# A minibinder against a CobQ/CobB/MinD/ParA domain

The target was a CobQ/CobB/MinD/ParA nucleotide binding domain protein from Bacillota.

Target sequence: MKIAVLSGKGGTGKTTVATSLAQSLPECQYIDCDVEEPNGAIFLNPDLSQKFPVQVLVPQVDDNKCNKCGECAKACQFHAIAVVKNKVLVFPEICHHCGACIIACPREAVSETKRTIGFVETSRRGHFLQGKLNIGEPISVPIIQDLKRRMHEGIPVILDCSPGASCTVVQSIEGCDYCILVTEPTPFGLHDLKIAVQVVKKMGIPFGVVINKATSDNTSIQDCCRESQIEVLLEIPFSKEIAEGYSRGLLPVQNELWKDKFRKLYKEVKKVQA

Starting binder: RERREELLEEIRELFRDYREKVRPPFDDLIEVFEDPEDDDDEEAFKEARRALVKRYKELSSPFQFKMLLLRVELRRQ

Folding the sequences together gives this model.
Amino acid sequence: MKIAVLSGKGGTGKTTVATSLAQSLPECQYIDCDVEEPNGAIFLNPDLSQKFPVQVLVPQVDDNKCNKCGECAKACQFHAIAVVKNKVLVFPEICHHCGACIIACPREAVSETKRTIGFVETSRRGHFLQGKLNIGEPISVPIIQDLKRRMHEGIPVILDCSPGASCTVVQSIEGCDYCILVTEPTPFGLHDLKIAVQVVKKMGIPFGVVINKATSDNTSIQDCCRESQIEVLLEIPFSKEIAEGYSRGLLPVQNELWKDKFRKLYKEVKKVQA
Amino acid sequence: RERREELLEEIRELFRDYREKVRPPFDDLIEVFEDPEDDDDEEAFKEARRALVKRYKELSSPFQFKMLLLRVELRRQ
């Protein structure tokens, strides 16, 4: 079962929910899909023993064959190629790897070369994965695709998505069986939750909500969920004890009561597969 | 059918909007490169390239987000 954990904004405790869920299960795969700032390793302390480059194909122009006709630039929908005077300029950072420029070239002067945009790191058994985008690279989607190709079969898979509503999030949750939306009881938390719900509904994925840092003030989120027939899977109270554990890298599931609560959360989510 | 045609046109419009918005910094970079004093203005070229990449990053995330949602809906038709 593939479960995506996401939130409408940063700071909701999404990663602590995702890592707590993963740690509560006897066997699972955890994938940190926040490739700009992966942080699940802080809580799970994996042995990251394997590292793989993530490479994409970008155009390369043979000046001997090129007649500067500009057909490659006209074919490129992203302005990653320009032809000026006697030169062809390629902006690999902007390339979307579609190959249209190669097909458009009447001289066969355009070929493909590899560009490393980041890497994926795995634990020895492949039960913990994270990806890292190289500094200055604008596109993370191929790293997410690489991570998703490494999903195991037959065990639970937890994808810890980046915060917000972005292409990275949509790419991460596509093909998942369930989405857990993590929120907190604030006016901005409710607003961002509504946006995340619209995205997940448009993707056609079943979902439920975890309310983190719950207080007596979270009635508007509960009312919104009830009116929209959205299941609230778990409420995690604001607790000095829990917050102090987080500052030391300790998850709530160190406590057997919370471990049982997260296991029950998983059982509730798994019923959707029936 | 009619919904599928609407989605395809939305995709085309999304590409047009993206291309128009990235054009100004793209043209600026080309003008710097065509300056015969490119060696003397290496910092200007580097700054123009960074501006283009920055503009692309600003546009690409919303663009890819909308594009992916449209493709998902199109596949469901």
């Amino acid at each position: 079962m593939k479960i995506a954990v996401l939130s409408g904004k940063g700071g909701t405790g999404k990663t602590t929910v995702a890592t707590s869920l993963a740690q509560s299960l006897p066997e699972c795969q955890y994938i940190d899909c926040d490739v700009e700032e992966p942080n699940g390793a802080i809580f799970l302390n994996p042995d990251l023993s394997q590292k793989f480059p993530v490479q994409v194909l970008v155009p390369q122009v043979d000046d001997n064959k090129c007649n500067k006709c500009g057909e490659c630039a006209k074919a490129c929908q992203f302005h990653a190629i320009a032809v000026v005077k006697n030169k062809v300029l390629v902006f690999p950072e902007i390339c979307h790897h579609c190959g249209a420029c190669i097909i458009a070239c009447p001289r066969e002067a355009v070929s493909e070369t590899k560009r490393t945009i980041g890497f994926v790191e795995t634990s020895r058994r492949g039960h913990f994965l994270q990806g890292k985008l190289n500094i200055g690279e604008p596109i993370s989607v191929p790293i997410i695709q690489d991570l998703k190709r490494r999903m195991h079969e037959g065990i639970p898979v937890i994808l810890d998505c980046s915060p917000g509503a972005s292409c990275t999030v949509v790419q991460s949750i596509e093909g998942c069986d369930y989405c857990i939306l993590v929120t907190e009881p604030t006016p901005f938390g409710l607003h961002d939750l509504k946006i995340a719900v619209q995205v997940v509904k448009k993707m056609g994925i079943p979902f439920g909500v975890v309310i983190n840092k719950a207080t007596s003030d979270n009635t508007s989120i509960q009312d919104c969920c009830r009116e929209s027939q959205i299941e609230v899977l778990l409420e995690i109270p604001f607790s000095k004890e829990i917050a102090e554990g987080y500052s030391r890298g300790l998850l709530p599931v160190q406590n057997e009561l919370w471990k049982d609560k997260f296991r029950k959360l998983y059982k509730e989510v798994k019923k959707v597969q029936a | 059918r009619e919904r599928r045609e609407e989605l395809l046109e939305e995709i085309r419009e999304l590409f047009r909007d993206y291309r128009e918005k990235v054009r100004p910094p793209f043209d600026d970079l080309i003008e710097v490169f065509e300056d015969p004093e490119d060696d003397d203005d290496e910092e200007a070229f580097k700054e123009a390239r960074r501006a283009l990449v920055k503009r692309y990053k600003e546009l690409s995330s919303p663009f890819q987000f909308k594009m992916l949602l449209l493709r998902v809906e199109l596949r469901r038709q």

All structures and effects of sequence changes were inferred from computed predictions, and none was measured.

## The two helices and the target's loops

The first step changed binder tyrosine 18 to phenylalanine and lysine 57 to tyrosine. Tyr18, in the first helix, had touched target Phe78 and hydrogen-bonded to its backbone; Lys57, in the second, had rested on target Pro138. By the model's reckoning, the variant was a weaker binder than the parent sequence, the best design so far. It could not be placed reliably, leaving the cause open.

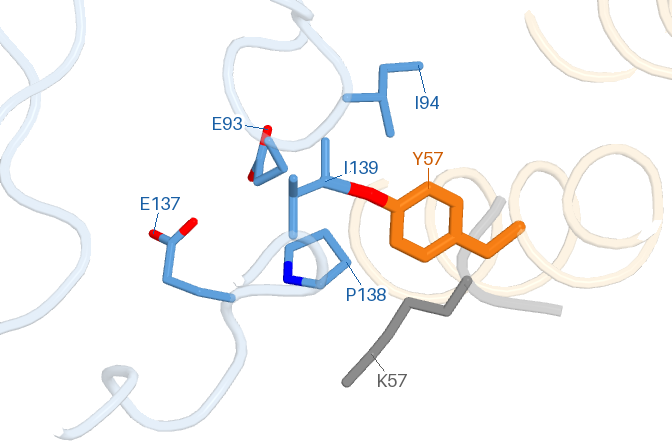
Binder lysine 57 to tyrosine, with the old side chain gray, the new one orange and target residues, including Pro138 and Ile139, blue. In every panel, a dashed line is a polar contact in that particular model; the text counts only contacts that most of the models share.

Next came arginine 19 to asparagine and valine 53 to phenylalanine. Binder Arg19 had hydrogen-bonded to the backbone of target Cys76 and Gln77, while Val53 had met target Glu93. The binder bearing both underperformed the parent sequence in the prediction. No dependable arrangement emerged, though asparagine may have lacked arginine's reach.

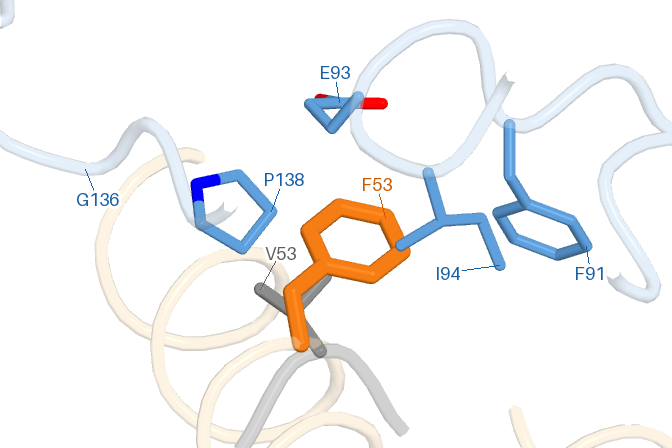
Binder valine 53 to phenylalanine, near target Glu93 and Pro138.

In the second helix, tyrosine 56 to methionine accompanied serine 60 to valine. The tyrosine had contacted target Ile94, His96, Pro138 and Ile139, hydrogen-bonding to the histidine; the serine had grazed target Pro138. Predicted binding showed approximate parity with the parent sequence, which was retained. Met56 met target His79 and Ile94, and Val60 met target Ile139, so new nonpolar contacts may have offset the missing ring.

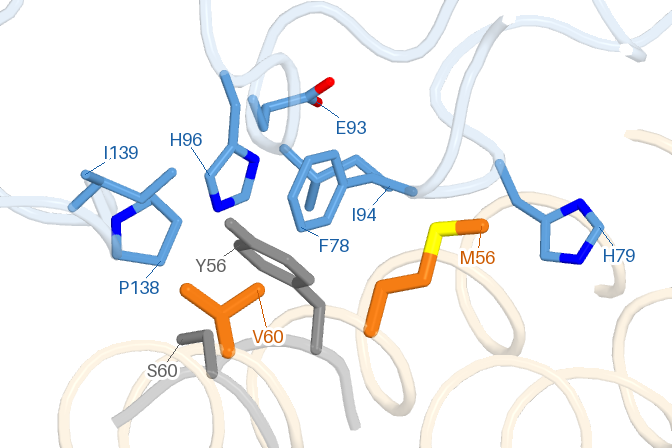
Binder tyrosine 56 to methionine and serine 60 to valine, with target His79, Ile94, His96 and Ile139.

Tyrosine 18 to lysine and arginine 19 to tyrosine replaced both binder residues bonded to the target backbone from Cys76 to Phe78. Adding them was expected to make binding much weaker. The model found no trustworthy placement, perhaps because both attachments to that loop were altered together.

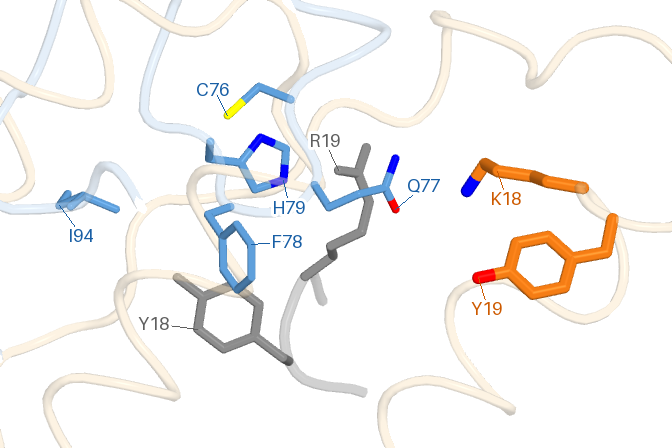
Binder tyrosine 18 to lysine and arginine 19 to tyrosine, overlaid on the earlier pose beside target Cys76 through His79.

## The outer patches

One step combined lysine in place of arginine 23 with phenylalanine 33 to tyrosine, proline 36 to alanine and phenylalanine 65 to alanine. In the binder, Arg23 had skimmed target His79, Phe33 had touched target Val84, Lys87 and Leu89, and loop residue Pro36 had lacked a steady partner. Phe65 had covered target Ala165, Ser166, Cys167, Val170 and Val199. The set was predicted to enhance affinity, and the variant became the parent sequence.

Binder Lys23 had no lasting contact, Tyr33 kept target Val84 and Leu89, and the Ala36 backbone hydrogen-bonded to target Lys85. Binder Ala65 touched target Cys167, whose backbone gained a hydrogen bond with binder Ser61, while binder Tyr18 lost its own. The small alanine may have let the helix settle, but no substitution could be credited alone.

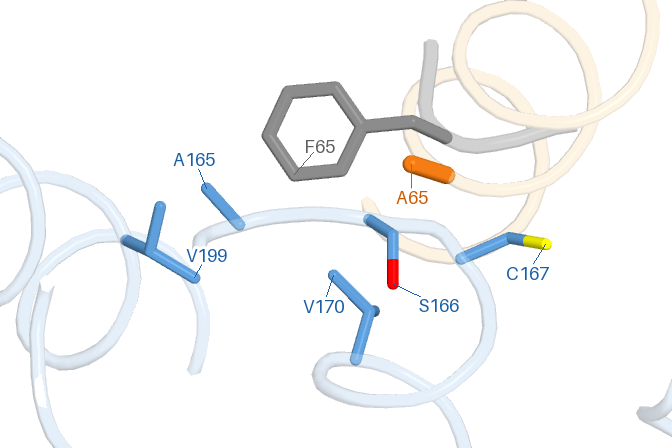
Binder phenylalanine 65 to alanine, facing target Cys167, Val170 and Val199.

Valine 22 to asparagine and serine 61 to leucine then altered binder residues that had touched target His79 and bonded to target Cys167, respectively. Predicted binding afterward: sharply reduced. The complex was too uncertain to interpret, although leucine cannot make serine's side-chain hydrogen bond, and asparagine brought polarity to a packing position.

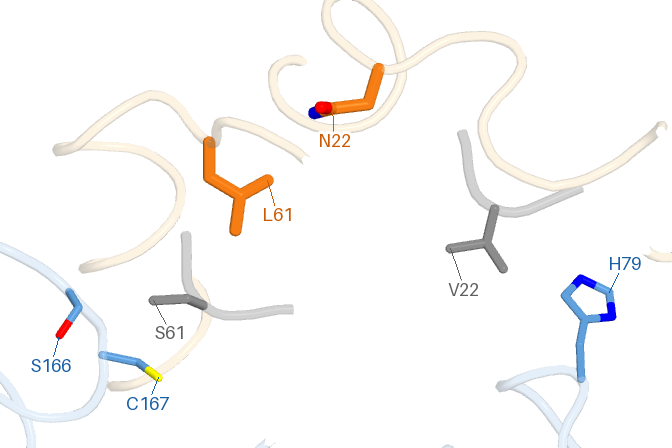
Binder valine 22 to asparagine and serine 61 to leucine, superimposed on the earlier pose with target His79 and Cys167.

## The target surface from Cys76 to Ile94

Arginine 19 to valine came with isoleucine 30 to leucine. The binder's arginine had bonded to the backbone of target Gln77, and its isoleucine had touched target Val84. The model reckoned this variant weaker than the parent sequence. Leu30 reached target Ala82 and Val84, but Val19 only brushed target Gln77 and His79, suggesting that the lost hydrogen bond mattered.

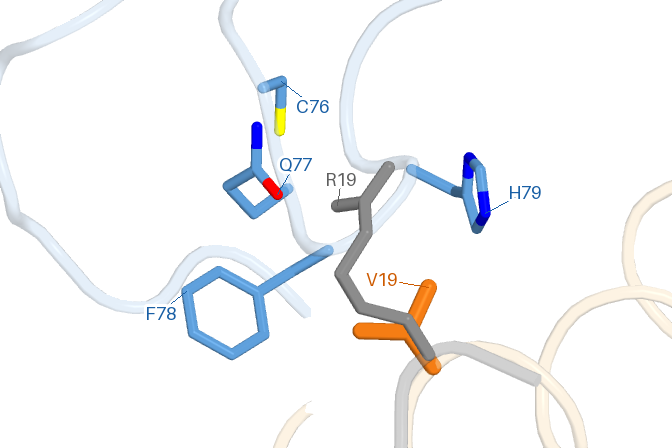
Binder arginine 19 to valine, beside target Gln77 and His79.

A broader step changed binder arginine 19 to proline, phenylalanine 26 to valine, arginine 49 to tyrosine and leucine 52 to alanine. Their respective target partners had been Gln77; His79 and Ala82; Phe91 and, through a salt bridge, Glu93; and Phe91 and Ile94. The modelled binder greatly underperformed the parent sequence. Pro19 and Val26 touched target His79 and Tyr49 hydrogen-bonded to target Glu93, but Ala52 had no steady partner, and backbone bonds to target Lys85 disappeared. Smaller hydrophobic side chains and a proline within a helix were plausible causes.

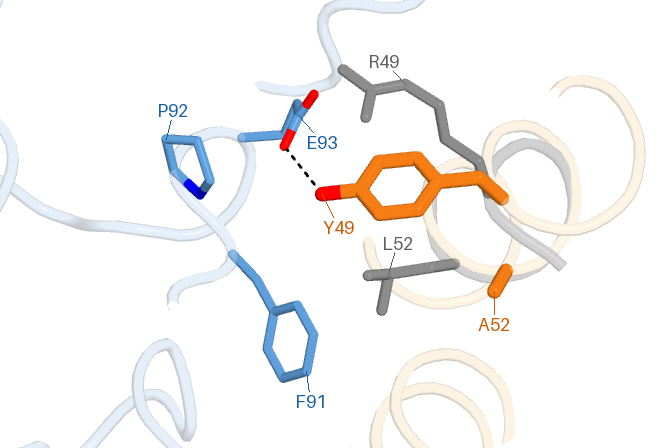
Binder arginine 49 to tyrosine and leucine 52 to alanine near target Phe91 and Glu93, with the old binder overlaid on the new pose.

Valine 22 to asparagine was next paired with tyrosine 33 to arginine. The binder's valine had met target His79, and its tyrosine target Val84 and Leu89. For computed binding, the result was a large loss relative to the parent sequence. No reliable structure followed; polar replacements presumably suited these packing sites poorly.

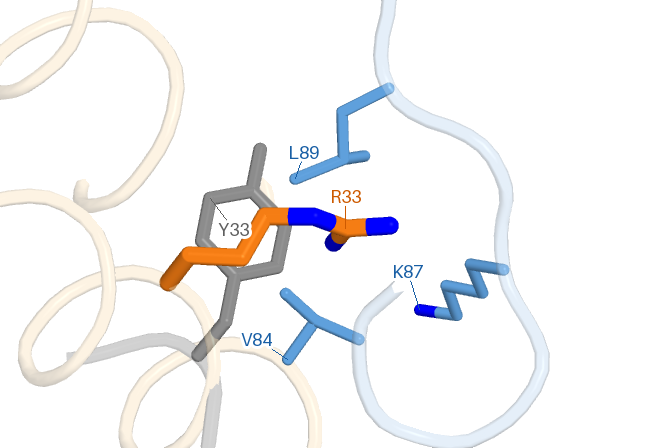
Binder tyrosine 33 to arginine, laid over the earlier pose beside target Val84, Lys87 and Leu89.

Arginine 49 to tyrosine then accompanied leucine 69 to isoleucine. Binder Arg49 had engaged target Phe91 and Glu93, and Leu69 target Lys202 and Met203. Adding the pair was expected to tighten binding, and both were carried forward. Tyr49 lay against both of the arginine's partners, exchanging the salt bridge for a hydrogen bond, while Ile69 added target Val170. Either could have improved packing, and the tyrosine's earlier failure may have reflected its companions.

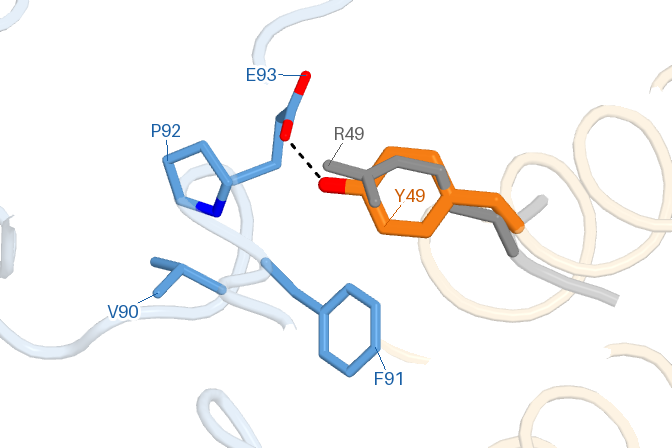
Binder arginine 49 to tyrosine, against target Phe91 and Glu93.

Valine 22 to isoleucine and valine 53 to isoleucine enlarged binder residues that had touched target His79 and target Glu93 and Pro138, respectively. The pair was predicted to enhance affinity and entered the parent sequence. Both kept their partners, while binder Leu52 regained target Phe91 and binder Gln64 reached target His96. An extra carbon at either site may have filled spare room.

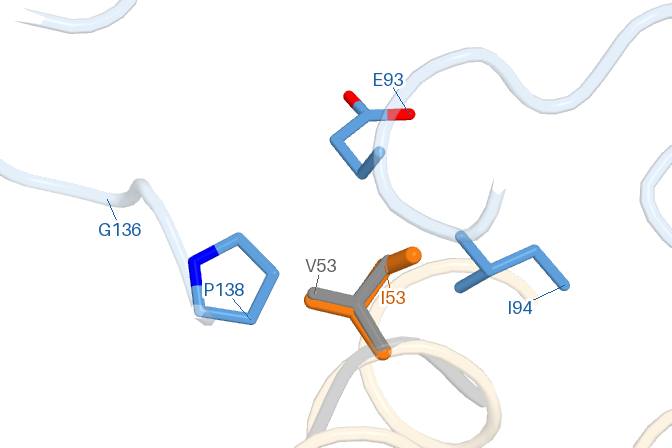
Binder valine 53 to isoleucine, with target Glu93 and Pro138.

## The aromatic contacts

Arginine 19 to phenylalanine and tyrosine 56 to phenylalanine replaced binder residues hydrogen-bonded to the target's Cys76 backbone and His96, respectively. Modelled binding after this step: reduced. Phe56 kept its packing without the bond, while Phe19 scarcely reached the target loop. Since methionine 56 had been tolerated alongside valine 60, losing the arginine seemed the likelier cause.

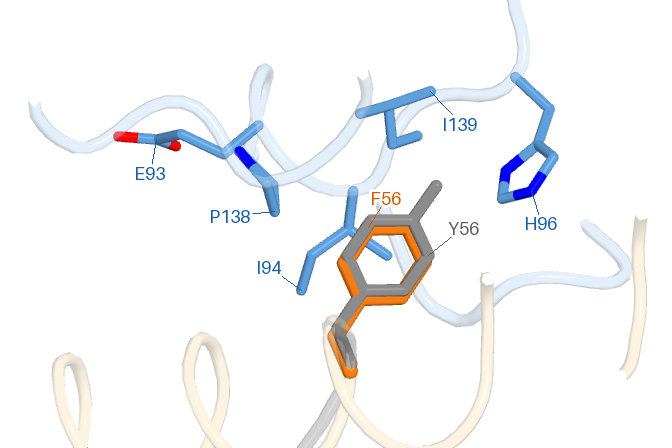
Binder tyrosine 56 to phenylalanine, among target Ile94, His96, Pro138 and Ile139.

Another step changed binder phenylalanine 15 to tyrosine, tyrosine 18 to phenylalanine, tyrosine 33 to asparagine and lysine 57 to threonine. Their respective target partners had been Gln77 and Phe78; Phe78; Val84, Lys85 and Leu89; and Pro138. By the model's reckoning, the variant bound more weakly than the parent sequence. Only Asn33 changed partners, giving up target Val84 and Lys85 for a hydrogen bond to target Lys87, possibly a poor exchange for the ring's broad surface.

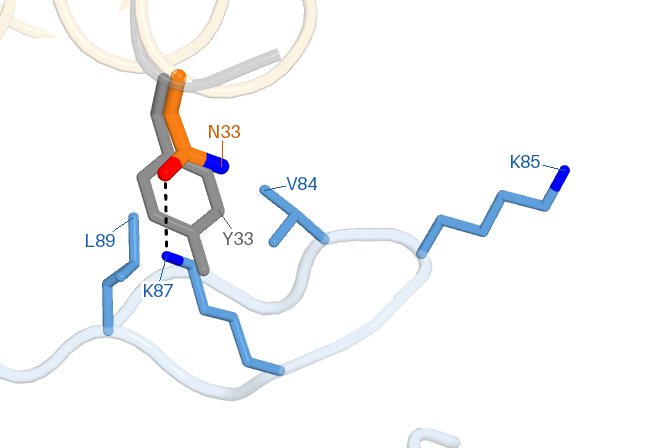
Binder tyrosine 33 to asparagine, near target Val84, Lys85, Lys87 and Leu89.

Tyrosine 49 to valine and lysine 57 to methionine followed. The binder's tyrosine had engaged target Phe91 and Glu93, and its lysine target Pro138. The binder bearing them was predicted to underperform the parent sequence. Met57 preserved the lysine's contact, but Val49 lost target Glu93 and hardly reached target Phe91, suggesting that valine was too short.

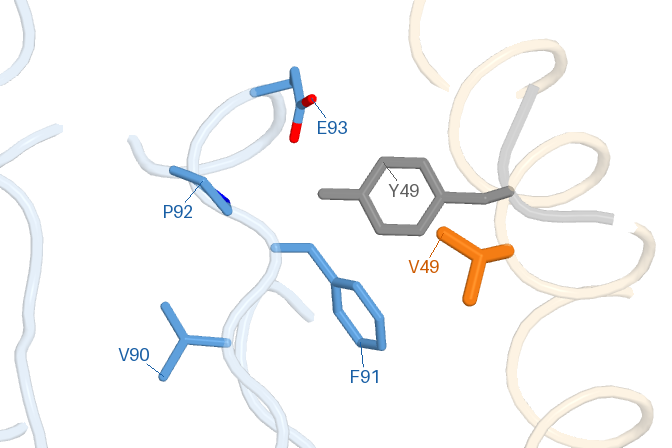
Binder tyrosine 49 to valine, opposite target Phe91 and Glu93.

Isoleucine 22 to tryptophan and valine 72 to tyrosine put rings where the binder had touched target His79 and Met203, respectively. Computed binding showed a large loss against the parent sequence. Trp22 added target Ile94 and a hydrogen bond to the target's Phe78 backbone, and Tyr72 added target Glu174. However, binder Phe26, Tyr33 and Leu52 lost contacts, so the bulk may have displaced the helices.

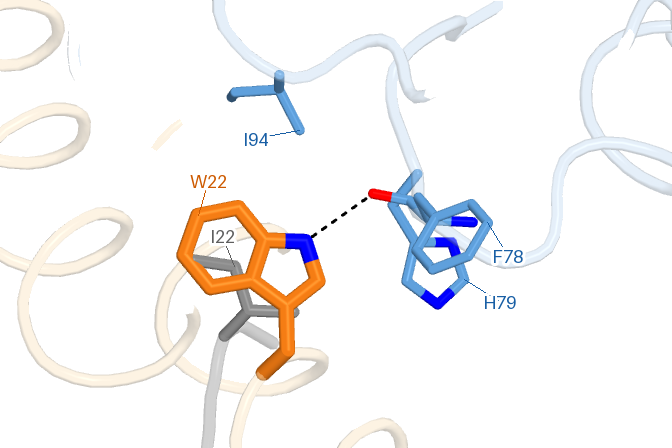
Binder isoleucine 22 to tryptophan, with target Phe78, His79 and Ile94.

Tyrosine 33 to isoleucine was combined with tyrosine 49 to arginine. The first binder ring had covered target Val84, Lys85 and Leu89, the second target Phe91 and Glu93. These substitutions were expected to weaken binding. Arg49 restored its salt bridge, but Ile33 lost target Lys85, and binder Ile22 and Phe26 lost target His79 and Phe91, respectively. One or both rings may have supported packing beyond their own sites.

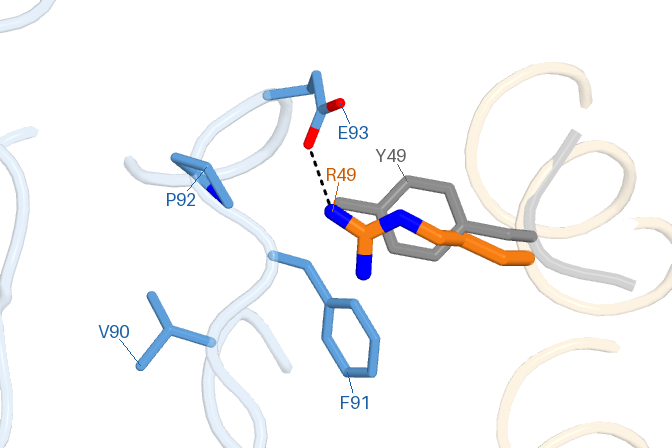
Binder tyrosine 49 to arginine, beside target Phe91 and Glu93.

## The whole interface

The best design carried the new residues Ile22, Lys23, Tyr33, Ala36, Tyr49, Ile53, Ala65 and Ile69. It was predicted to bind far better than the starting binder, with a confidently modelled interface.

Final binder: RERREELLEEIRELFRDYREKIKPPFDDLIEVYEDAEDDDDEEAFKEAYRALIKRYKELSSPFQAKMLILRVELRRQ

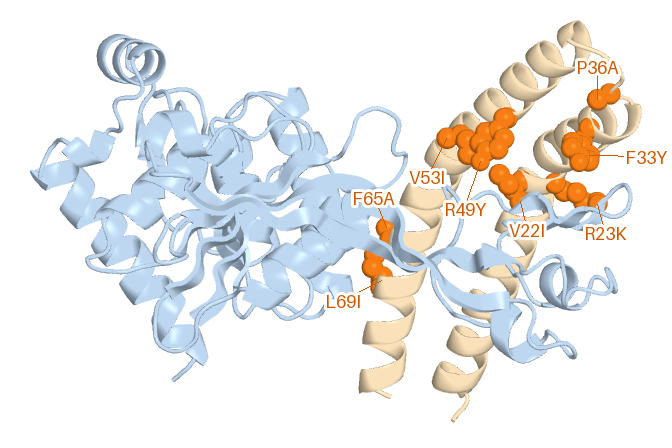
The final complex, with the target pale blue, the binder pale orange and side chains differing from the start as orange spheres.

On the binder's first helix, the predictions favored keeping Phe15 and Tyr18 against target Phe78, and the long hydrogen-bond donor Arg19 at the neighboring backbone. They favored a medium aliphatic residue at binder position 22 against target His79, hydrophobic residues at 26, 29 and 30 over target Ala82, Val84 and Phe91, and tyrosine at 33.

On the second helix, they favored Tyr49 against target Phe91 and Glu93, aliphatic residues at binder positions 52 and 53, and hydrophobic surface at 56 facing target Ile94. Farther along, the preferred binder had Ser61 bonded to the target's Cys167 backbone, a small residue at 65 and Ile69 against target Val170 and Met203.

The predictions disfavored variants that replaced binder Tyr18, Arg19, Lys57 or Ser61, made position 22 polar, put large rings at 22, 53 or 72, shrank 26 and 52, or removed the tyrosines at 33 and 49. Because substitutions always came in groups, each preference remained an inference.